An aspartate stands out on the helical face of this bacterial anti-sigma factor antagonist: it is the only acidic residue that the starting nanobody engages, and it lies beside a largely nonpolar patch.

Target: MATVNVEQTQQGVVLKIDGRFDFNLHGEFRDAYEGALRENEPAKFIIDMAGTEYMDSSALGMLLILRDRLGCNSNRQVIVNCNKDILEILQVSNFDKLFTIQ

Starting nanobody: EVQLVESGGGVVQPGGSLRLSCVASRITGPLQFMAWYRQTPGNQRDWLATIGLDGIAFYADSVKGRFTVSRDNAKNTVYLQMNSLRPEDTALYYCRDLLHGYWGQGTLVTVSS

Structure prediction before any mutation:
Amino acid sequence: MATVNVEQTQQGVVLKIDGRFDFNLHGEFRDAYEGALRENEPAKFIIDMAGTEYMDSSALGMLLILRDRLGCNSNRQVIVNCNKDILEILQVSNFDKLFTIQ
Amino acid sequence: EVQLVESGGGVVQPGGSLRLSCVASRITGPLQFMAWYRQTPGNQRDWLATIGLDGIAFYADSVKGRFTVSRDNAKNTVYLQMNSLRPEDTALYYCRDLLHGYWGQGTLVTVSS
């Protein structure tokens, strides 16, 4: 079972993704970032994948849609706490050229 | 430089259907992630649907169940089948190469009684 949890911080909005990041999470993911954008326009979104066990091509598409929503500025989207399998997916897909990955 | 050209827009009655096409040219291989957006006057472009190279697609809630995105990689074409159209679907429809950021010119869809 997968979830998206939203945390407002002074540095930006944290989107914490637990479980499987696949197409089933799309609605929750979109609602999370759109809700945050409606409330205040945060300087940064932090996508926290510490609890993320799995990611597929649908998740990559969702990240690109968020990037597009924010104006394609890599400084506004940071991906953190990836396990090695997820980090490999991001690197093979050249997402390290589009996002700051820590 | 990649070119994206939308077509298939037009005027249709509520409840009707239209099929939009987006042809990509000047490409070196199939585009990874293609998306459809729409824009009404005075508003931002709204995301509608995305389809990956593997054919897996997902949709905004406002169009889920009514719109279907598909692709033909041999023709470098992405389609948007729009069914059960409503007046609020009236908009300029764009396709987009999400990875590289290219936009098409848009095709106008008008749903009016």
């Amino acid at each position: 079972m997968a979830t998206v949890n939203v945390e407002q911080t002074q540095q930006g909005v944290v989107l914490k993704i637990d479980g499987r990041f696949d197409f089933n999470l799309h609605g929750e993911f979109r609602d999370a970032y759109e809700g945050a954008l409606r409330e205040n326009e945060p300087a940064k979104f932090i996508i926290d994948m510490a609890g993320t066990e799995y990611m597929d091509s649908s998740a990559l598409g969702m990240l690109l849609i968020l990037r597009d929503r924010l104006g394609c500025n890599s400084n506004r989207q940071v991906i953190v706490n990836c396990n090695k399998d997820i980090l490999e997916i991001l690197q093979v897909s050249n997402f390290d050229k589009l996002f700051t990955i820590q | 430089e990649v070119q994206l050209v939308e077509s298939g827009g037009g005027v249709v009655q509520p409840g009707g259907s239209l099929r939009l096409s987006c042809v990509a040219s000047r490409i070196t291989g199939p585009l990874q992630f293609m998306a459809w957006y729409r824009q009404t006057p005075g508003n931002q472009r709204d995301w509608l649907a995305t389809i990956g190279l593997d054919g897996i697609a997902f949709y905004a809630d406002s169009v889920k169940g009514r719109f279907t995105v598909s692709r033909d990689n041999a023709k470098n074409t992405v389609y948007l089948q729009m069914n059960s159209l409503r007046p609020e679907d009236t908009a300029l429809y764009y396709c987009r190469d999400l990875l590289h950021g290219y936009w098409g010119q848009g095709t106008l869809v008008t749903v009016s009684s």

Numbering runs sequentially along each chain, without antibody conventions. Every structure here is modelled, and every effect on binding comes from calculation rather than experiment.

That aspartate, target Asp68, forms a salt bridge with binder Arg96 and a hydrogen bond with Tyr37. Binder Phe33, Trp47, Phe58, Leu98 and Leu99 cover the neighbouring helical surface. Each trial modifies the template, meaning the best design so far.

## Trial 1: positions 55 and 56

With aspartate in place of Gly55 and arginine in place of Ile56, both in CDR2, the nanobody outperforms the starting design in silico. Ile56 only grazes target Ser57 and Ser58, whereas the longer arginine lies against target Phe23, which binder Phe58 now also reaches. Position 55 has no steady contact before or after. Arginine suits an aromatic face, which may offset the loss of binder Asp54's hydrogen bond to Ser57 and Trp47's contact with target His26, though neither change is tested alone. Both enter the template.

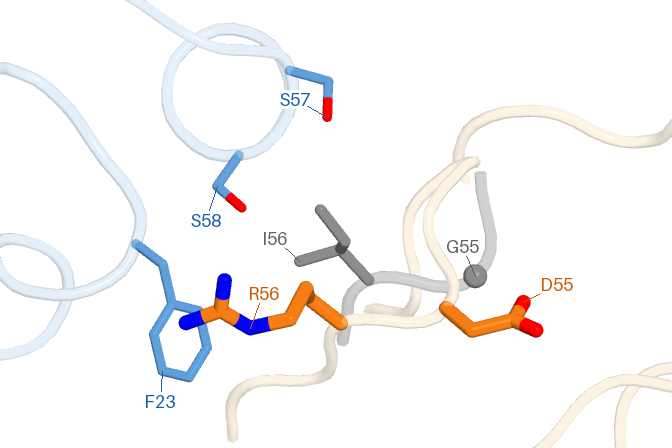
Arg56 and Asp55 with target Phe23, Ser57 and Ser58, showing old side chains in gray, new ones in orange and target residues in blue. Each close-up shows one of several predicted models, with close polar atoms joined by dashes; a bond that most other predictions lack is treated as absent in the text.

## Trial 2: positions 56 and 96

Lysine in place of Arg56 (CDR2) and serine in place of Arg96 (CDR3) are together predicted to be strongly deleterious. No reliable binding pose emerges. Serine cannot reproduce the salt bridge to target Asp68, and lysine lacks arginine's flat guanidinium group for covering Phe23. Either could be responsible, and the template stands.

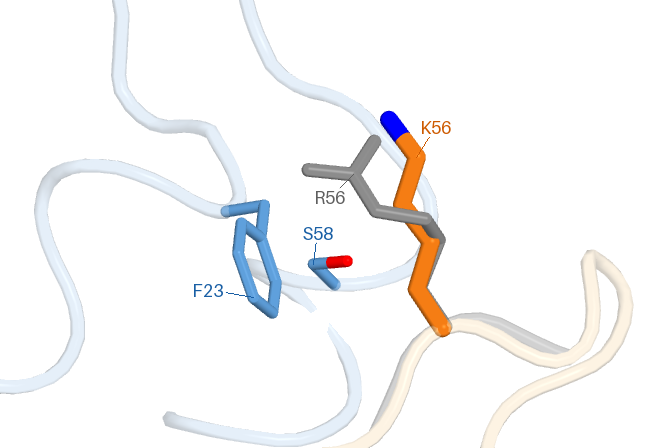
Lysine in place of Arg56, overlaid on the template's pose near target Phe23 and Ser58.

## Trial 3: position 33

Leucine in place of Phe33, in CDR1, underperforms badly in silico and is discarded. The phenyl ring rests on target Ser57, Leu60, Gly61 and Leu64, while the variant cannot be placed with confidence. Glycine leaves a helix surface open, and a broad ring probably covers it better than a branched side chain.

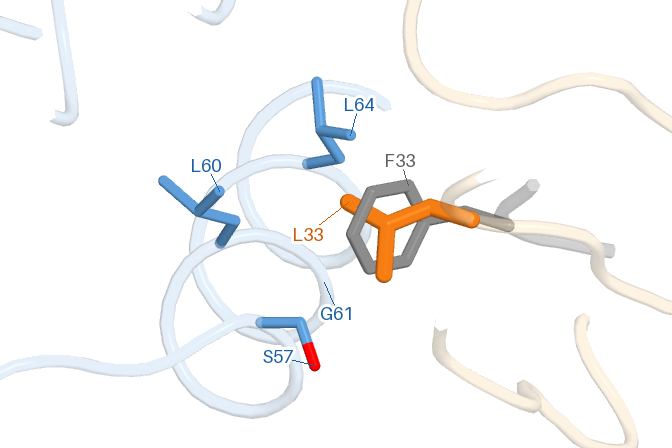
Leucine in place of Phe33, with target Ser57, Leu60, Gly61 and Leu64.

## Trial 4: position 58

Leucine in place of Phe58, in CDR2, is predicted to be beneficial and joins the template. The ring contacts target Phe23, His26, Gly61, Met62 and Ile65; in this model leucine keeps only His26, which framework Trp47 also regains. The smaller residue may let its neighbours settle, but the contacts alone do not explain the gain.

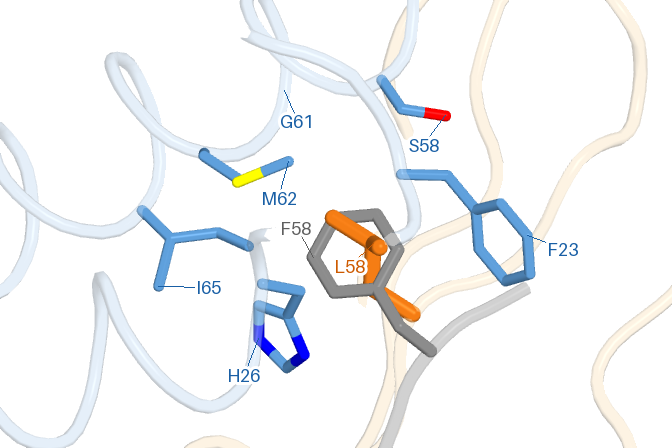
Leucine in place of Phe58, with target Phe23, His26, Ser58, Gly61, Met62 and Ile65.

## Trial 5: positions 54, 56 and 98

Glycines in place of Asp54 and Arg56 (CDR2), with isoleucine in place of Leu98 (CDR3), underperform by a wide margin in silico. The glycines give up a light touch on target Ser57 and the packing on Phe23. Isoleucine, branching closer to the backbone, keeps target Leu64 but misses Asp68. Lost contact and a floppier CDR2 could both contribute, and none of the changes is kept.

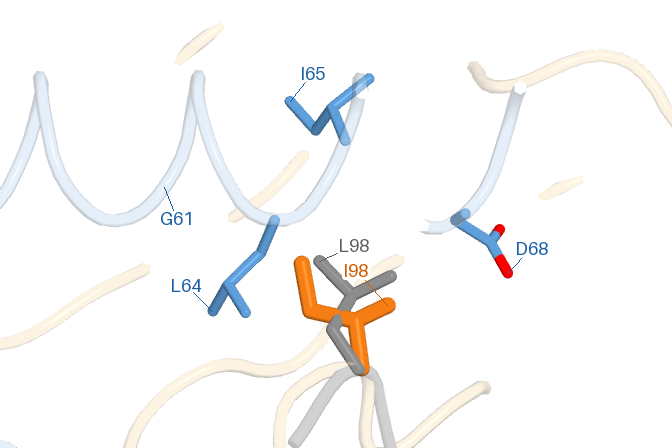
Isoleucine in place of Leu98, with target Gly61, Leu64, Ile65 and Asp68.

## Trial 6: positions 33 and 59

The prediction for leucine in place of Phe33, now with serine in place of Tyr59 in CDR2, is strongly deleterious. Again there is no trustworthy pose, and the template is retained. Removing the ring from target Leu60, Gly61 and Leu64 was enough for this in trial 3, so we learn little about Tyr59, which only brushes target His26.

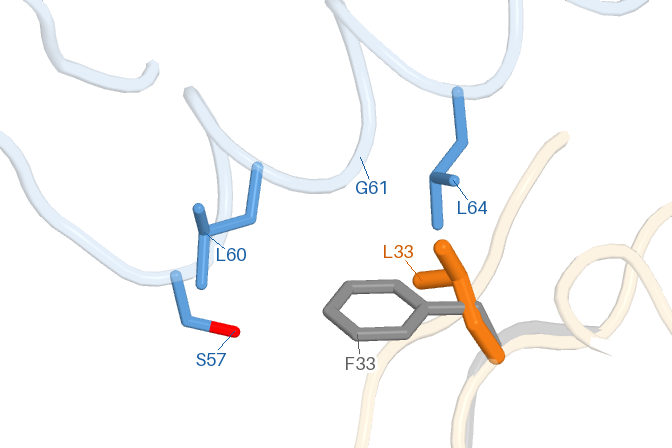
Leucine in place of Phe33, overlaid on the template's pose near target Ser57, Leu60, Gly61 and Leu64.

## Trial 7: positions 57 and 99

Glycine in place of Ala57 (CDR2) and valine in place of Leu99 (CDR3) outperform the template in silico and are carried forward. Gly57 comes just within reach of target Phe23, where alanine has no steady contact. Valine trades firm packing on target Leu64 for glancing contact with Leu64, Arg67 and target Leu98. These faint contacts offer no clear explanation.

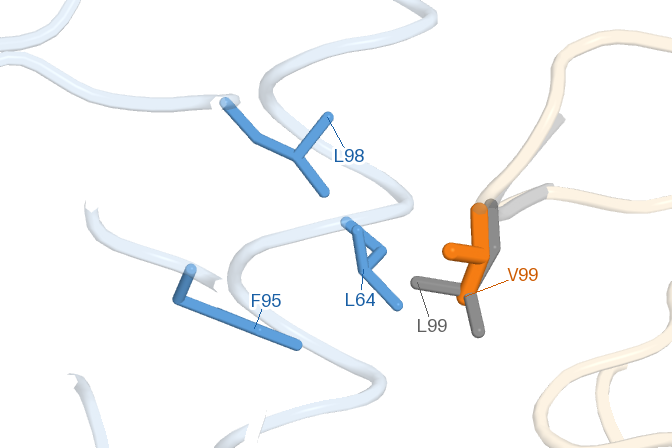
Valine in place of Leu99, with target Leu64, Phe95 and Leu98.

## Trial 8: positions 29, 52 and 59

Serine in place of Gly29 (CDR1), alanine in place of Gly52 and glutamate in place of Tyr59 (both CDR2) are predicted to be deleterious as a set. Position 29 stays off the target, while 52 and 59 still skim target Ser57 and His26, respectively. Binder Asp54 gains a hydrogen bond to Ser57, and binder Asp61 no longer sits near the like-charged target Asp31. Both look favorable, leaving the decline unexplained. The template stays.

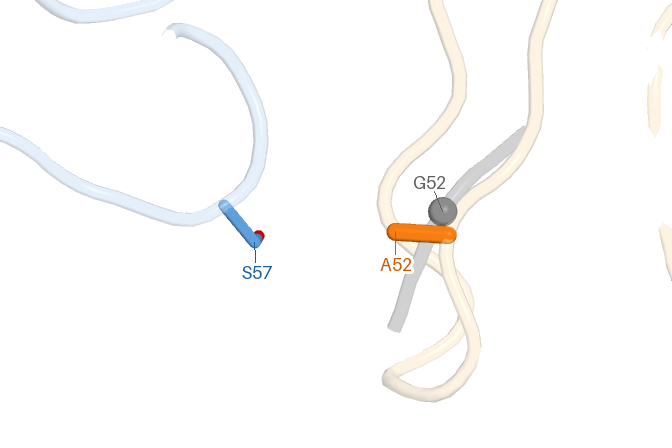
Alanine in place of Gly52, with target Ser57.

## Trial 9: positions 52 and 54

Alanine in place of Gly52 with glutamate in place of Asp54 underperforms in silico, so the pair is set aside. The new methyl group packs on target Ser57, which the longer acid, like aspartate, hardly reaches. Closer contact evidently need not mean better predicted binding.

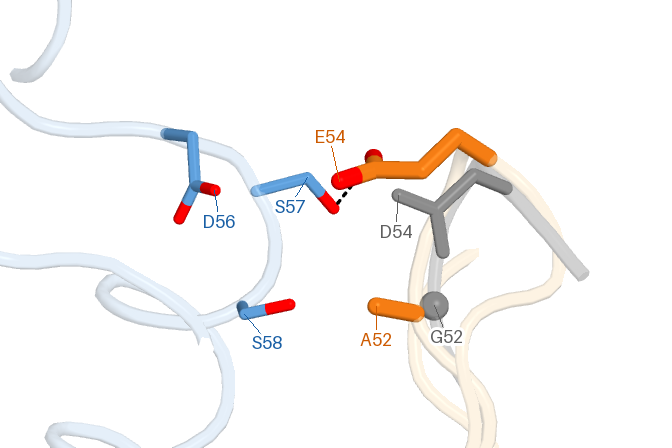
Ala52 and Glu54 with target Asp56, Ser57 and Ser58.

## Trial 10: position 57

Aspartate in place of Gly57 is predicted to be deleterious and is not adopted. Either residue makes only marginal contact with target Phe23. Elsewhere, binder Phe33 gains target Ser57 while Thr50 loses target Ile65, suggesting an indirect effect through the seating of CDR2.

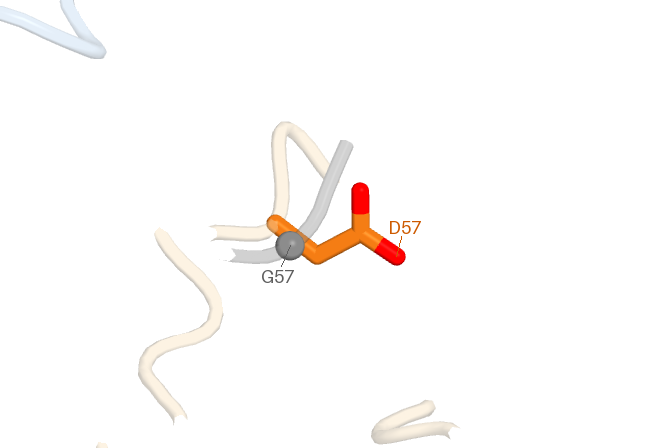
Aspartate in place of Gly57, with no target residue close enough to draw.

## Trial 11: position 52

On its own, alanine in place of Gly52 underperforms in silico, leaving the template unchanged. It adds a faint contact with target Ser58 to that with Ser57, and binder Asp54 now lies near target Asp56. Repulsion between those acids may contribute in this particular loop.

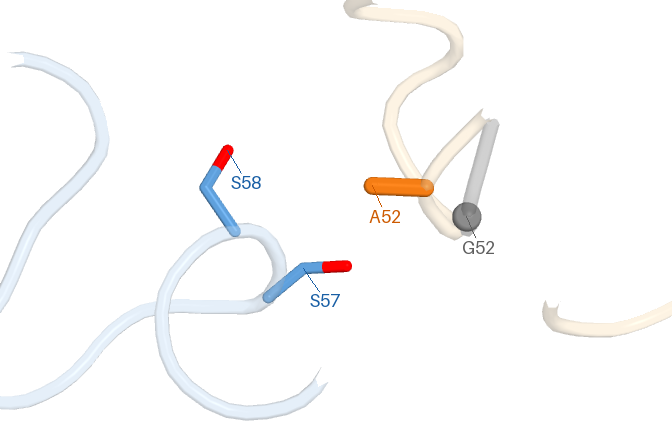
Alanine in place of Gly52, with target Ser57 and Ser58.

## Trial 12: positions 52, 54 and 57

Together, alanine in place of Gly52, glutamate in place of Asp54 and aspartate in place of Gly57 are predicted to be beneficial. Ala52 lightly touches target Ser57 and Ser58, and Asp57 still skims Phe23, but Glu54 now makes a backbone hydrogen bond to Ser57. Binder Phe33 gains Ser57, Asp55 packs on target Asp56 despite their like charges, and binder Asp61 moves clear of target Asp31.

Changes that underperform in trials 9 to 11 thus help in combination, probably by supporting a different loop arrangement. All three enter the template.

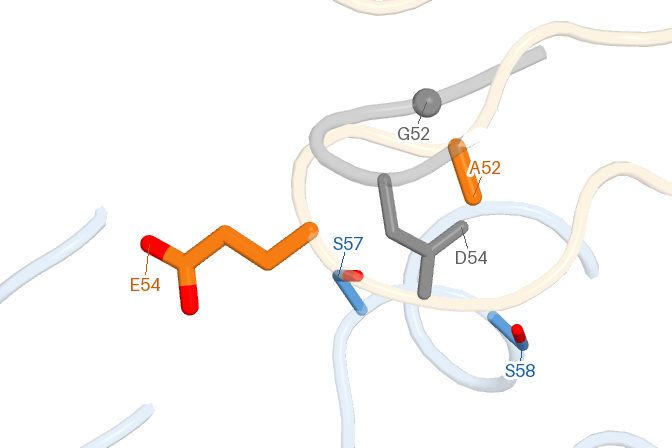
Ala52 and Glu54 with target Ser57 and Ser58.

## Trial 13: positions 29 and 59

Serine in place of Gly29 with glutamate in place of Tyr59 is predicted to be neutral, and neither is kept. Position 29 remains out of contact and 59 at the fringe of target His26, although binder Leu58 loses target Ser58. This tolerance points to Ala52 as the liability in trial 8, albeit on a different template.

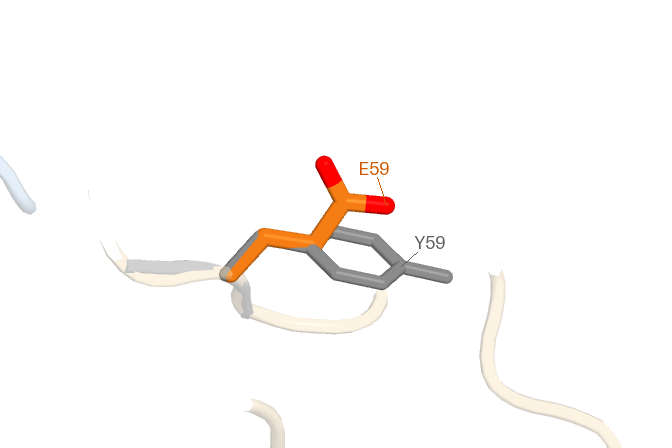
Glutamate in place of Tyr59, with no target residue near enough to show.

## Trial 14: positions 56 and 57

With glycine in place of Arg56 and alanine in place of Asp57, the design underperforms severely in silico and is dropped. Arg56 packs on target Phe23 and makes a backbone hydrogen bond to Ser58; neither new residue holds a steady contact. Binder Ala52 gains target Ser57, but Thr50 leaves Ile65 and Asp55 leaves Asp56. Uncovering Phe23 is a plausible cost, though the alanine may also matter.

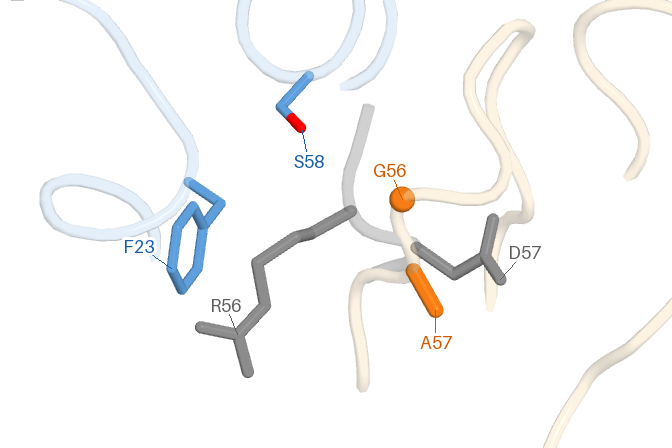
Gly56 and Ala57 with target Phe23 and Ser58.

## Trial 15: position 57

Valine in place of Asp57 is predicted to be highly deleterious, so aspartate stays. Both merely graze target Phe23. However, binder Asp55 loses its contact with target Asp56 and its backbone hydrogen bond to Ser57, where binder Leu53 now packs and bonds instead. As in trial 10, position 57 seems to act through the loop's arrangement.

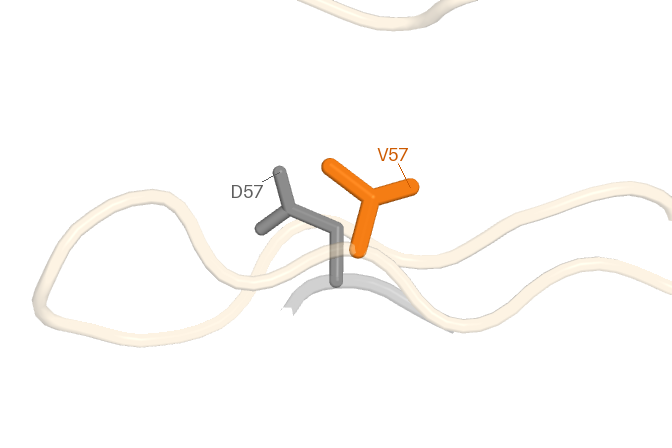
Valine in place of Asp57, with no target residue within drawing range.

## Trial 16: positions 56, 58 and 98

Tyrosine in place of Arg56, arginine in place of Leu58 and tryptophan in place of Leu98 underperform drastically in silico and are not retained. No dependable pose is found. In the template, Arg56 covers target Phe23, and Leu58 nestles among Phe23, His26, Ser58, Gly61, Met62 and Ile65. Binder Leu98 lies on Leu64 and Asp68, with a backbone hydrogen bond to Arg67. Burying a charge at 58 or crowding the helix at 98 could be costly, but the effects cannot be separated.

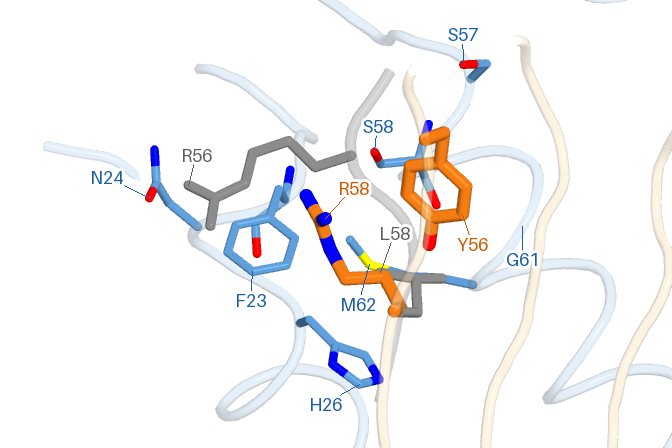
Tyr56 and Arg58, overlaid on the template's pose near target Phe23, Asn24, His26, Ser57, Ser58, Gly61 and Met62.

## What the target asks of a binder

The best design is that of trial 12, carrying Ala52, Glu54, Asp55, Arg56, Asp57, Leu58 and Val99. It has a confidently modelled interface and far outperforms the starting nanobody in silico.

Final nanobody: EVQLVESGGGVVQPGGSLRLSCVASRITGPLQFMAWYRQTPGNQRDWLATIALEDRDLYADSVKGRFTVSRDNAKNTVYLQMNSLRPEDTALYYCRDLVHGYWGQGTLVTVSS

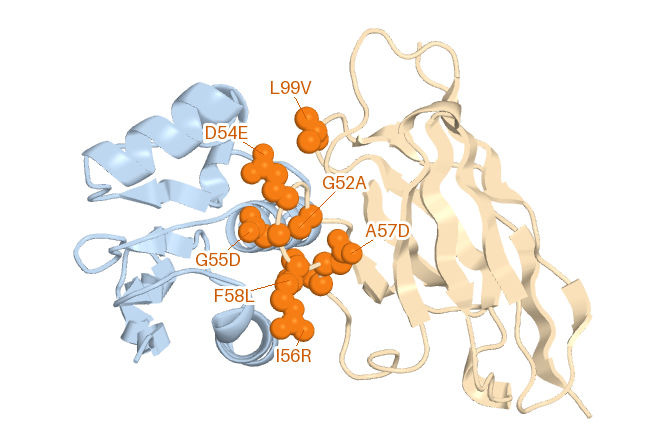
The final complex, with the target pale blue, the binder pale orange and side chains that differ from the start as orange spheres.

The predictions favor an aromatic ring at binder position 33, over target Leu60, Gly61 and Leu64, and a compact nonpolar leucine at 58, beside His26 and Met62. They favor designs with Arg56 on target Phe23, Arg96 paired with Asp68 and Leu98 on Leu64, although none of these is varied alone. Framework Tyr37 and Trp47, never changed, add a hydrogen bond to Asp68 and packing on His26, Arg30 and Ile65.

Around target Ser57, the models favor hydrogen bonds from binder Glu54 and Asp55, with Ala52, Glu54 and Asp57 introduced as a set. They disfavor leucine at 33, valine at 57, and the combinations that strip out the arginines or put charge at 58 and bulk at 98.